Designing a minibinder against the flagellar protein FlbD

The target was the bacterial flagellar protein FlbD.

Target sequence: MIRLTRLNGKEYVLNALLIESLEATPDTMITLINGKKFVIRESIPEVIHTLKEFYRDINAIKASIIQHTEIEKGGMENG

Starting binder sequence: SNEEEELFKAIAQLFRVLRAAARGGRPKRVRVKFGRITITMSLEEARKLLRSLRKEYPEEVEEAEEEIEQ

In silico complex, binder last:
Amino acid sequence: MIRLTRLNGKEYVLNALLIESLEATPDTMITLINGKKFVIRESIPEVIHTLKEFYRDINAIKASIIQHTEIEKGGMENG
Amino acid sequence: SNEEEELFKAIAQLFRVLRAAARGGRPKRVRVKFGRITITMSLEEARKLLRSLRKEYPEEVEEAEEEIEQ
Repeated sequence: MIRLTRLNGKEYVLNALLIESLEATPDTMITLINGKKFVIRESIPEVIHTLKEFYRDINAIKASIIQHTEIEKGGMENG
Repeated sequence: SNEEEELFKAIAQLFRVLRAAARGGRPKRVRVKFGRITITMSLEEARKLLRSLRKEYPEEVEEAEEEIEQ
């Protein structure tokens, strides 16, 4: 989930995996995979920073799952 | 990491688009991918984005620039 700011100043929480496209305007327009469009206050560089952090968090979860699987394989041999 | 790789790819695309525009092609809108996301902007906005990324991610921008020059 990422936090963005709608034009009215309210916080908007969005699953970044639902984003299809961004378009630079005076503000930033988001198009979701379902075709919905809305405008946020963040600039393109700000959104990229937020997305980079989101991808980093997802990758950390994937790495943790892989390490857990390797530990379970070793444990099953003993048990 | 995957997020750093996607950043590098986006920066490389910016350099390619801006290089093509300098050689005579001047599209009104350009598209750059960051992961699955398509980012659409004008050439001027692309230049501004690259300047912003150069400030925040100087090593990644330098690496992408060297890759394009090969």

All structures and binding outcomes described here came from computation, and none was measured.

The first step was Arg29Gln + Phe34Glu + Leu53Gln, and it scored far below the starting design. No reliable binding pose was predicted. Originally, the binder's loop residue Arg29 had formed a salt bridge with target Glu23, its first-strand Phe34 had rested against target Leu51, Lys52 and Tyr55, and Leu53 had grazed target Ile48. Putting a charge on that largely nonpolar helix surface was a plausible cause, though the mutations could not be judged separately.

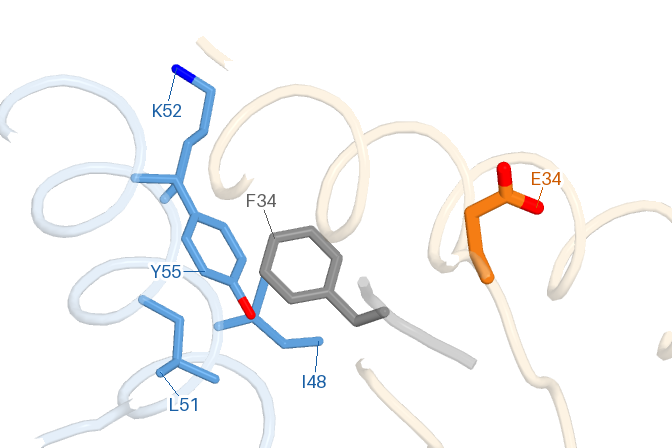
Phe34Glu, overlaid on the earlier pose, by target Ile48, Leu51, Lys52 and Tyr55, with the old side chain gray, the new one orange and target residues blue. Throughout, dashed lines are the polar contacts of just the one model drawn; only those that persist from model to model count as bonds in the text.

With Phe34Ile + Leu49Phe + Tyr57Gln, the modelled interface deteriorated sharply. Binder Ile34 met target Ile48 but gave up Leu51, Lys52 and Tyr55. Phe49, on the binder's second helix, kept target Pro45 and Ile48 but lost Ile44, while Gln57 lacked the tyrosine's hydrogen bond to target His49. Positions 34 and 49 both stayed hydrophobic, which suggested that shape mattered too.

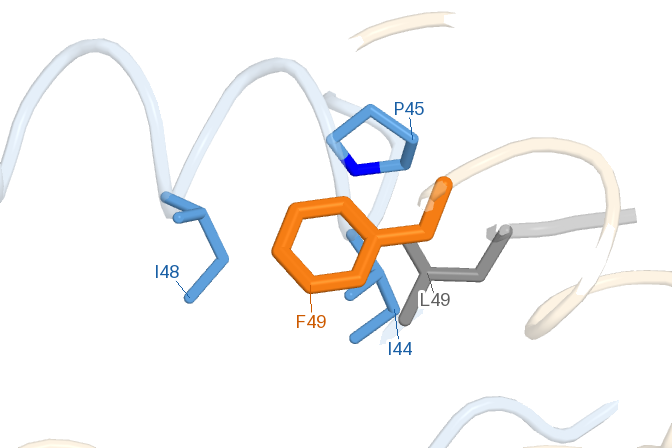
Leu49Phe beside target Ile44, Pro45 and Ile48.

Glu3Arg + Leu7Met, both in the binder's first helix, scored below the parent sequence. Glu3 had lain against target Lys52 and Arg56 and hydrogen bonded to Asn59. Arginine only packed against Tyr55 and Asn59, whereas Met7 preserved the leucine's contact with Lys52. Bringing a positive charge to this basic patch was the likelier problem.

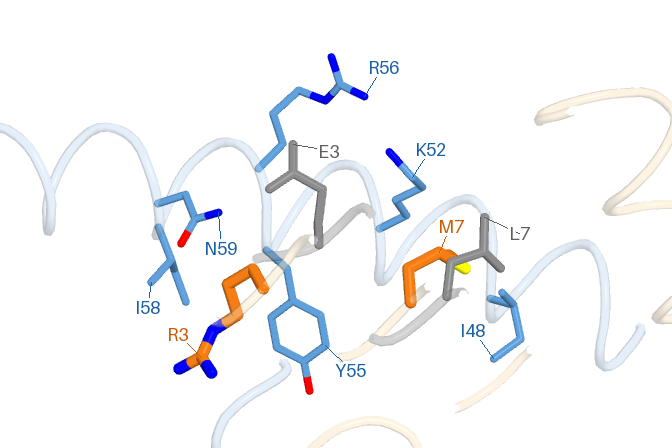
Glu3Arg and Leu7Met near target Lys52, Tyr55, Arg56 and Asn59.

Arg29Gln + Thr38His + Thr40Arg left the modelled interface essentially unchanged. Binder Gln29 lost the salt bridge to target Glu23, and Arg40 added a hydrogen bond to target Ser21. Positions 38 and 40, on the binder's second strand, kept their backbone hydrogen bonds to target Glu20, Leu22 and Ala24. Strand pairing uses main-chain atoms, which probably explained the tolerance for such different side chains. Arg29Gln also now looked unlikely to have caused the first step's collapse alone.

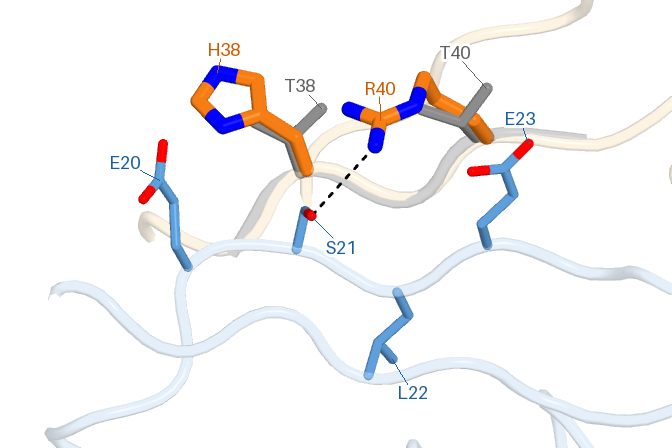
Thr40Arg and Thr38His along target Glu20, Ser21, Leu22 and Glu23.

The next step, Phe34Tyr + Tyr57Val, came in below the parent sequence. Binder Tyr34 contacted target Ile48 and Leu51 but not Lys52 or Tyr55, and Val57 made no lasting contact. Binder Glu56 traded its hydrogen bond with target His49 for a salt bridge to Lys52, from which binder Glu3 and Leu7 came away. Either the added hydroxyl at 34 or the missing ring at 57 could have unsettled this region.

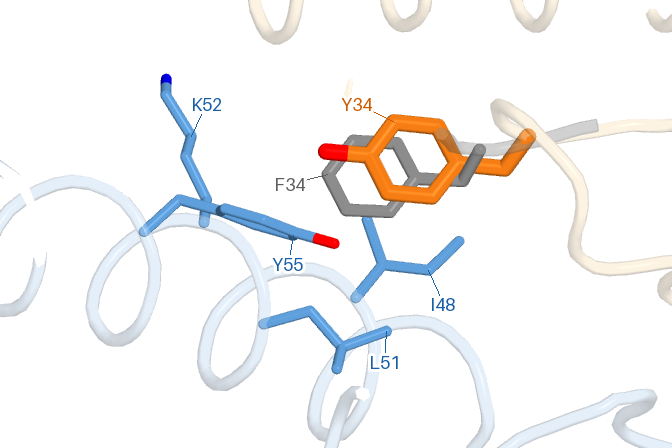
Phe34Tyr among target Ile48, Leu51, Lys52 and Tyr55.

Ile37Val + Thr40Ile improved the modelled interface, and this variant became the parent sequence. On the binder's second strand, Val37 retained target Ile19, Ser21 and Leu22 but no longer reached Leu51. Ile40 kept the threonine's backbone bonds and its packing on target Glu23. Binder Arg29 lost its hydrogen bond to target Ala24, and binder Ile39 lost touch with Leu22. These contacts did not explain the gain, although both new residues are beta-branched and well suited to strands.

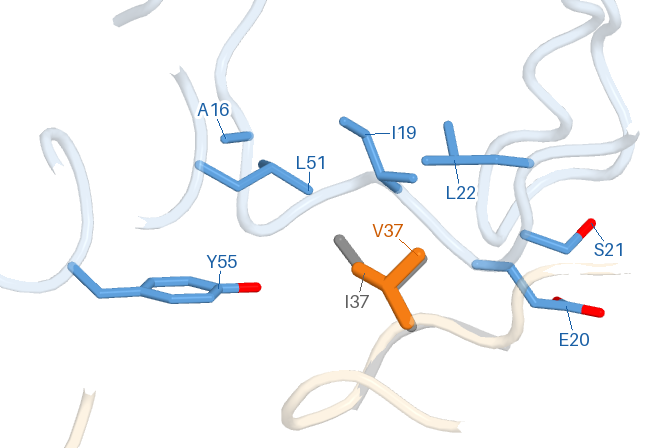
Ile37Val next to target Ile19, Ser21, Leu22 and Leu51.

Leu7Met + Phe34Leu + Leu49Ala fell far below the new parent sequence. Binder Met7 still met target Lys52, but Leu34 held only Leu51, where phenylalanine had also covered Ile48, Lys52 and Tyr55. Ala49 merely brushed target Pro45, whereas leucine had spanned Ile44, Pro45 and Ile48. Shrinking both side chains probably left the target's hydrophobic helix face poorly covered.

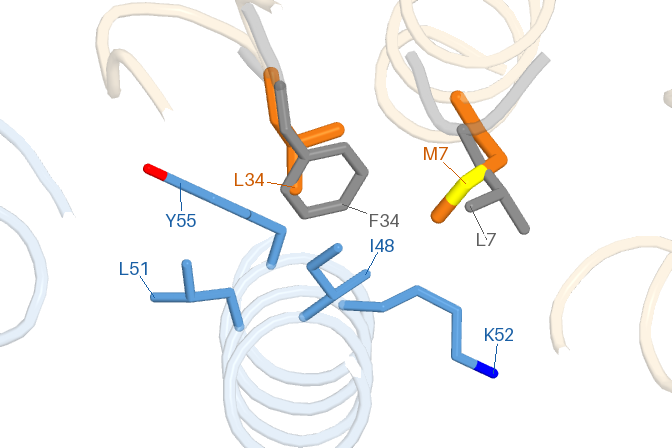
Phe34Leu and Leu7Met facing target Ile48, Leu51, Lys52 and Tyr55.

Leu7Met + Glu60Leu scored level with the parent sequence and was not kept. Binder Met7 reached target Ile48 as well as Lys52, and position 60, in the third helix, had no stable contact before or after. Methionine thus seemed an acceptable substitute at 7, pointing to its companion mutations as the source of the earlier losses.

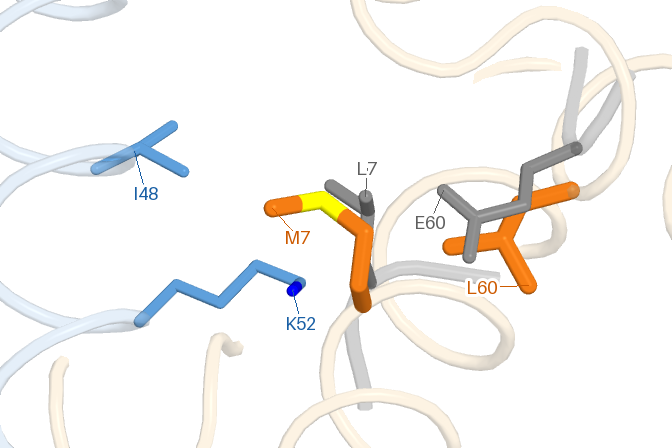
Leu7Met and Glu60Leu, shown with target Ile48 and Lys52.

The modelled interface deteriorated with Val37Met + Ile40Tyr. Binder Met37 reached target Leu51 but let go of Ser21, while Tyr40 kept the backbone pairing and lay over target Ser21 and Glu23. Binder Ile39 also regained target Leu22. Added contacts were evidently not enough, and the paired strand may have preferred compact, beta-branched residues to this bulkier combination.

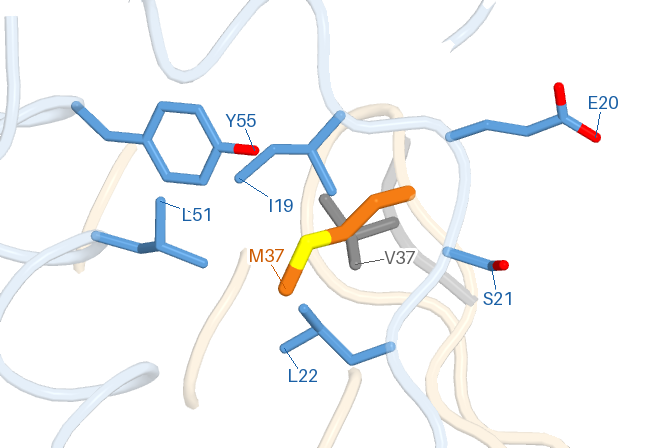
Val37Met near target Ile19, Ser21, Leu22 and Leu51.

Ala10Leu + Ile39Val + Glu69Asn scored above the parent sequence and replaced it. In the binder's first helix, Ala10 had made no lasting contact, but leucine reached target Ile48. Binder Val39 kept target Ile44 and released Ile48, as did binder Leu49. Position 69, in the third helix, stayed clear of the target. Leu10 may have covered Ile48 more favorably, with the smaller valine making room, but neither mutation was tested alone.

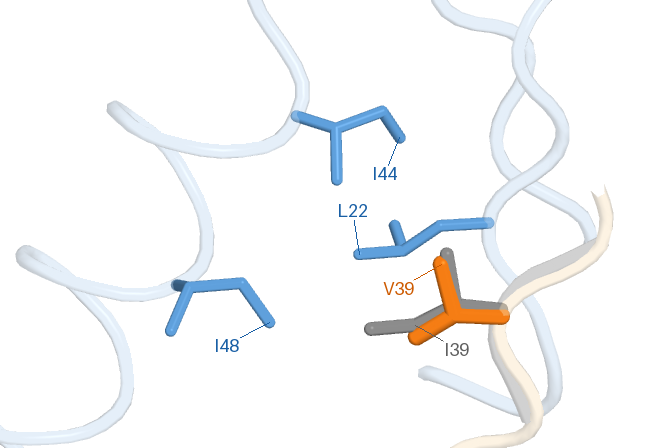
Ile39Val beside target Leu22, Ile44 and Ile48.

Glu3Ile + Arg29Leu + Leu53Val scored below the updated parent sequence. Binder Ile3 still packed against target Lys52 and Tyr55 but lost Arg56 and the hydrogen bond to Asn59. Leu29 could not form the salt bridge with target Glu23, and Val53 lost a faint contact with target Ile48. Since the salt bridge had been given up once without a net cost, losing Glu3 was a reasonable suspect.

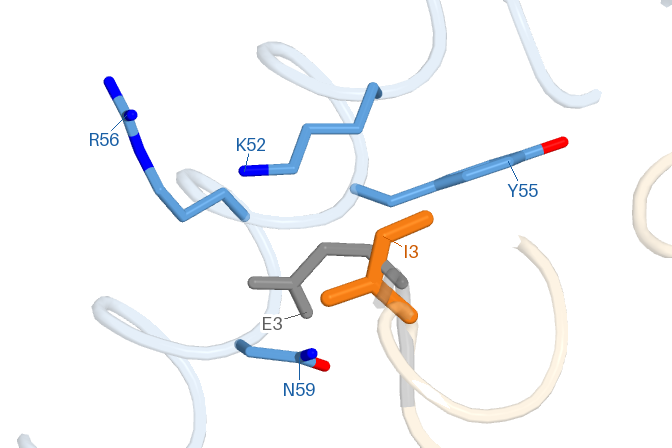
Glu3Ile by target Lys52, Tyr55, Arg56 and Asn59.

Asn2Pro + Glu4Asp + Glu6Leu made no real difference to the modelled interface. At the start of the binder's first helix, Pro2 settled against target Asn59 and Asp4 formed a salt bridge with Lys52, firming up previously marginal contacts. Leu6 met target Tyr55, which glutamate had not. Such peripheral contacts may have been too exposed to water to add much.

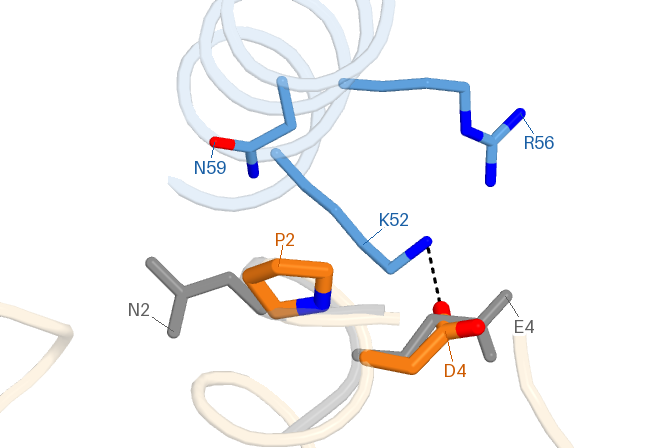
Glu4Asp and Asn2Pro near target Lys52, Arg56 and Asn59.

Asn2Asp + Leu10Gln + Leu53Phe landed far below the parent sequence. Binder Asp2 lost a slight contact with target Asn59, and polar Gln10 abandoned target Ile48, only grazing Lys52. The larger Phe53 packed against both Ile48 and Lys52, while binder Phe34 lost target Leu51 and Tyr55. Removing the hydrophobic leucine at 10, crowding the interface with a new ring, or both could have disturbed the packing.

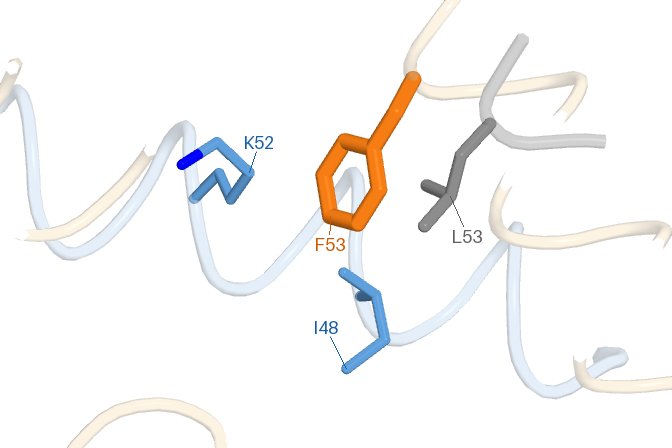
Leu53Phe against target Ile48 and Lys52.

With Asn2Pro + Glu60Leu, the modelled interface held steady. Binder Pro2 again lay against target Asn59, which asparagine had only skimmed, and Leu60 again found no partner. Binder Leu7 slipped off target Lys52 without an evident net penalty.

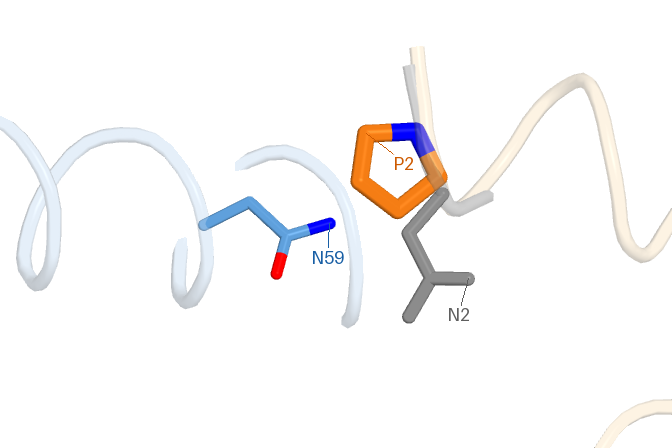
Asn2Pro next to target Asn59.

Asn2Pro + Glu6Leu scored on a par with the parent sequence, which was retained. Binder Pro2 and Leu6 picked up target Asn59 and Tyr55, just as they had alongside Glu4Asp. The pair therefore offered no predicted advantage with or without the aspartate's salt bridge.

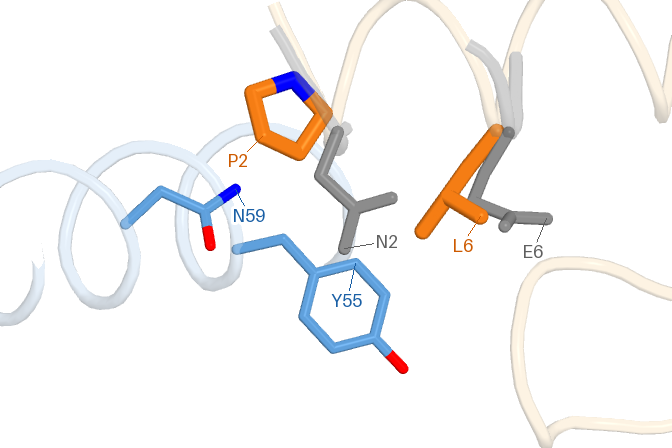
Asn2Pro and Glu6Leu with target Tyr55 and Asn59.

Under Glu3Arg + Glu45Asp, the modelled interface deteriorated. Binder Arg3 touched target Arg56 and Asn59 but lost Lys52, Tyr55 and the glutamate's hydrogen bond. On the binder's second helix, the shorter Asp45 hardly reached target Ala24, against which Glu45 had packed. Every variant lacking Glu3 had now scored lower, consistent with a preference for an acidic hydrogen bond acceptor there, though each carried other mutations.

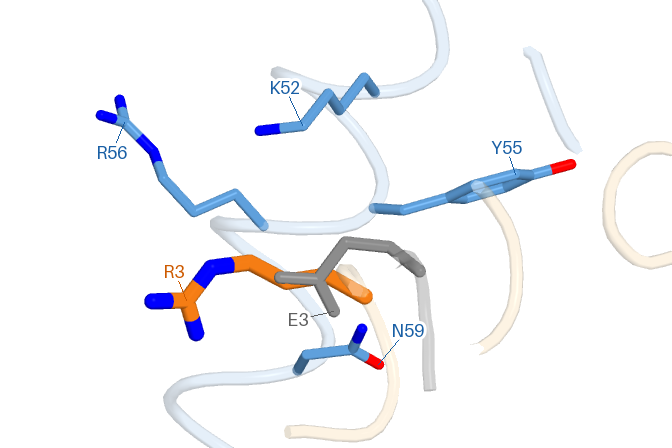
Glu3Arg facing target Lys52, Tyr55, Arg56 and Asn59.

Leu7Val + Leu10Tyr + Ile40Val scored far below the parent sequence. Binder Val7 scarcely reached target Lys52, while Tyr10 still contacted Ile48 and Val40 kept the isoleucine's strand contacts. Farther away, binder Glu45, Leu49 and Ser52 lost target Ala24, Ile44 and Pro45, respectively. A shorter residue at 7 and a bulkier one at 10 may have shifted the binder's helices, drawing the second away from the target.

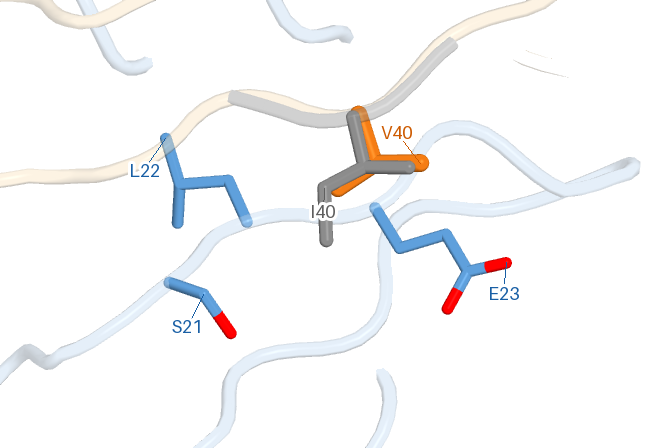
Ile40Val along target Ser21, Leu22 and Glu23.

The best design overall carried Ile37Val + Thr40Ile and Ala10Leu + Ile39Val + Glu69Asn. It scored above the starting design, and its interface was predicted with confidence.

Final binder sequence: SNEEEELFKLIAQLFRVLRAAARGGRPKRVRVKFGRVTVIMSLEEARKLLRSLRKEYPEEVEEAEEEINQ

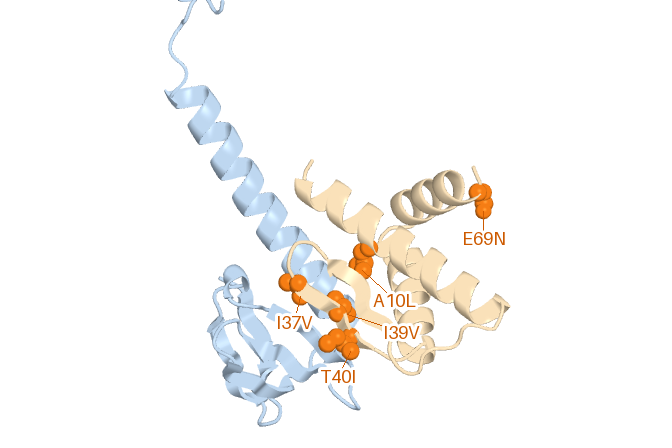
The final complex, with the target pale blue, the binder pale orange and side chains that differ from the start as orange spheres.

The predictions favored a binder that paired with FlbD's strand and covered the neighboring helix. Binder positions 38 and 40 supplied backbone hydrogen bonds to target Glu20, Leu22 and Ala24 and accepted varied side chains. The best strand had compact, beta-branched residues, with Val37 against target Ile19, Ser21 and Leu22, Val39 against Ile44, and Ile40 against Glu23.

On the target's helix, the predictions favored closely fitted hydrophobic groups: binder Phe34 across Ile48, Leu51, Lys52 and Tyr55, Leu10 on Ile48, Leu49 on Ile44 and Pro45, and leucine or methionine at 7 against Lys52. Around them, binder Glu3 suited the patch formed by target Lys52, Arg56 and Asn59, and binder Tyr57 hydrogen bonded to target His49. Binder Arg29's salt bridge to target Glu23 appeared less essential.

The changes to avoid, judging from combined mutations, were replacing binder Glu3, Phe34, Leu49 or Tyr57, putting a polar or aromatic residue at 10, and adding bulk at 37 and 40 together. Extra contacts from binder positions 2, 4 and 6 brought no predicted gain, so the fit of the central side chains seemed to count for more than a wider interface.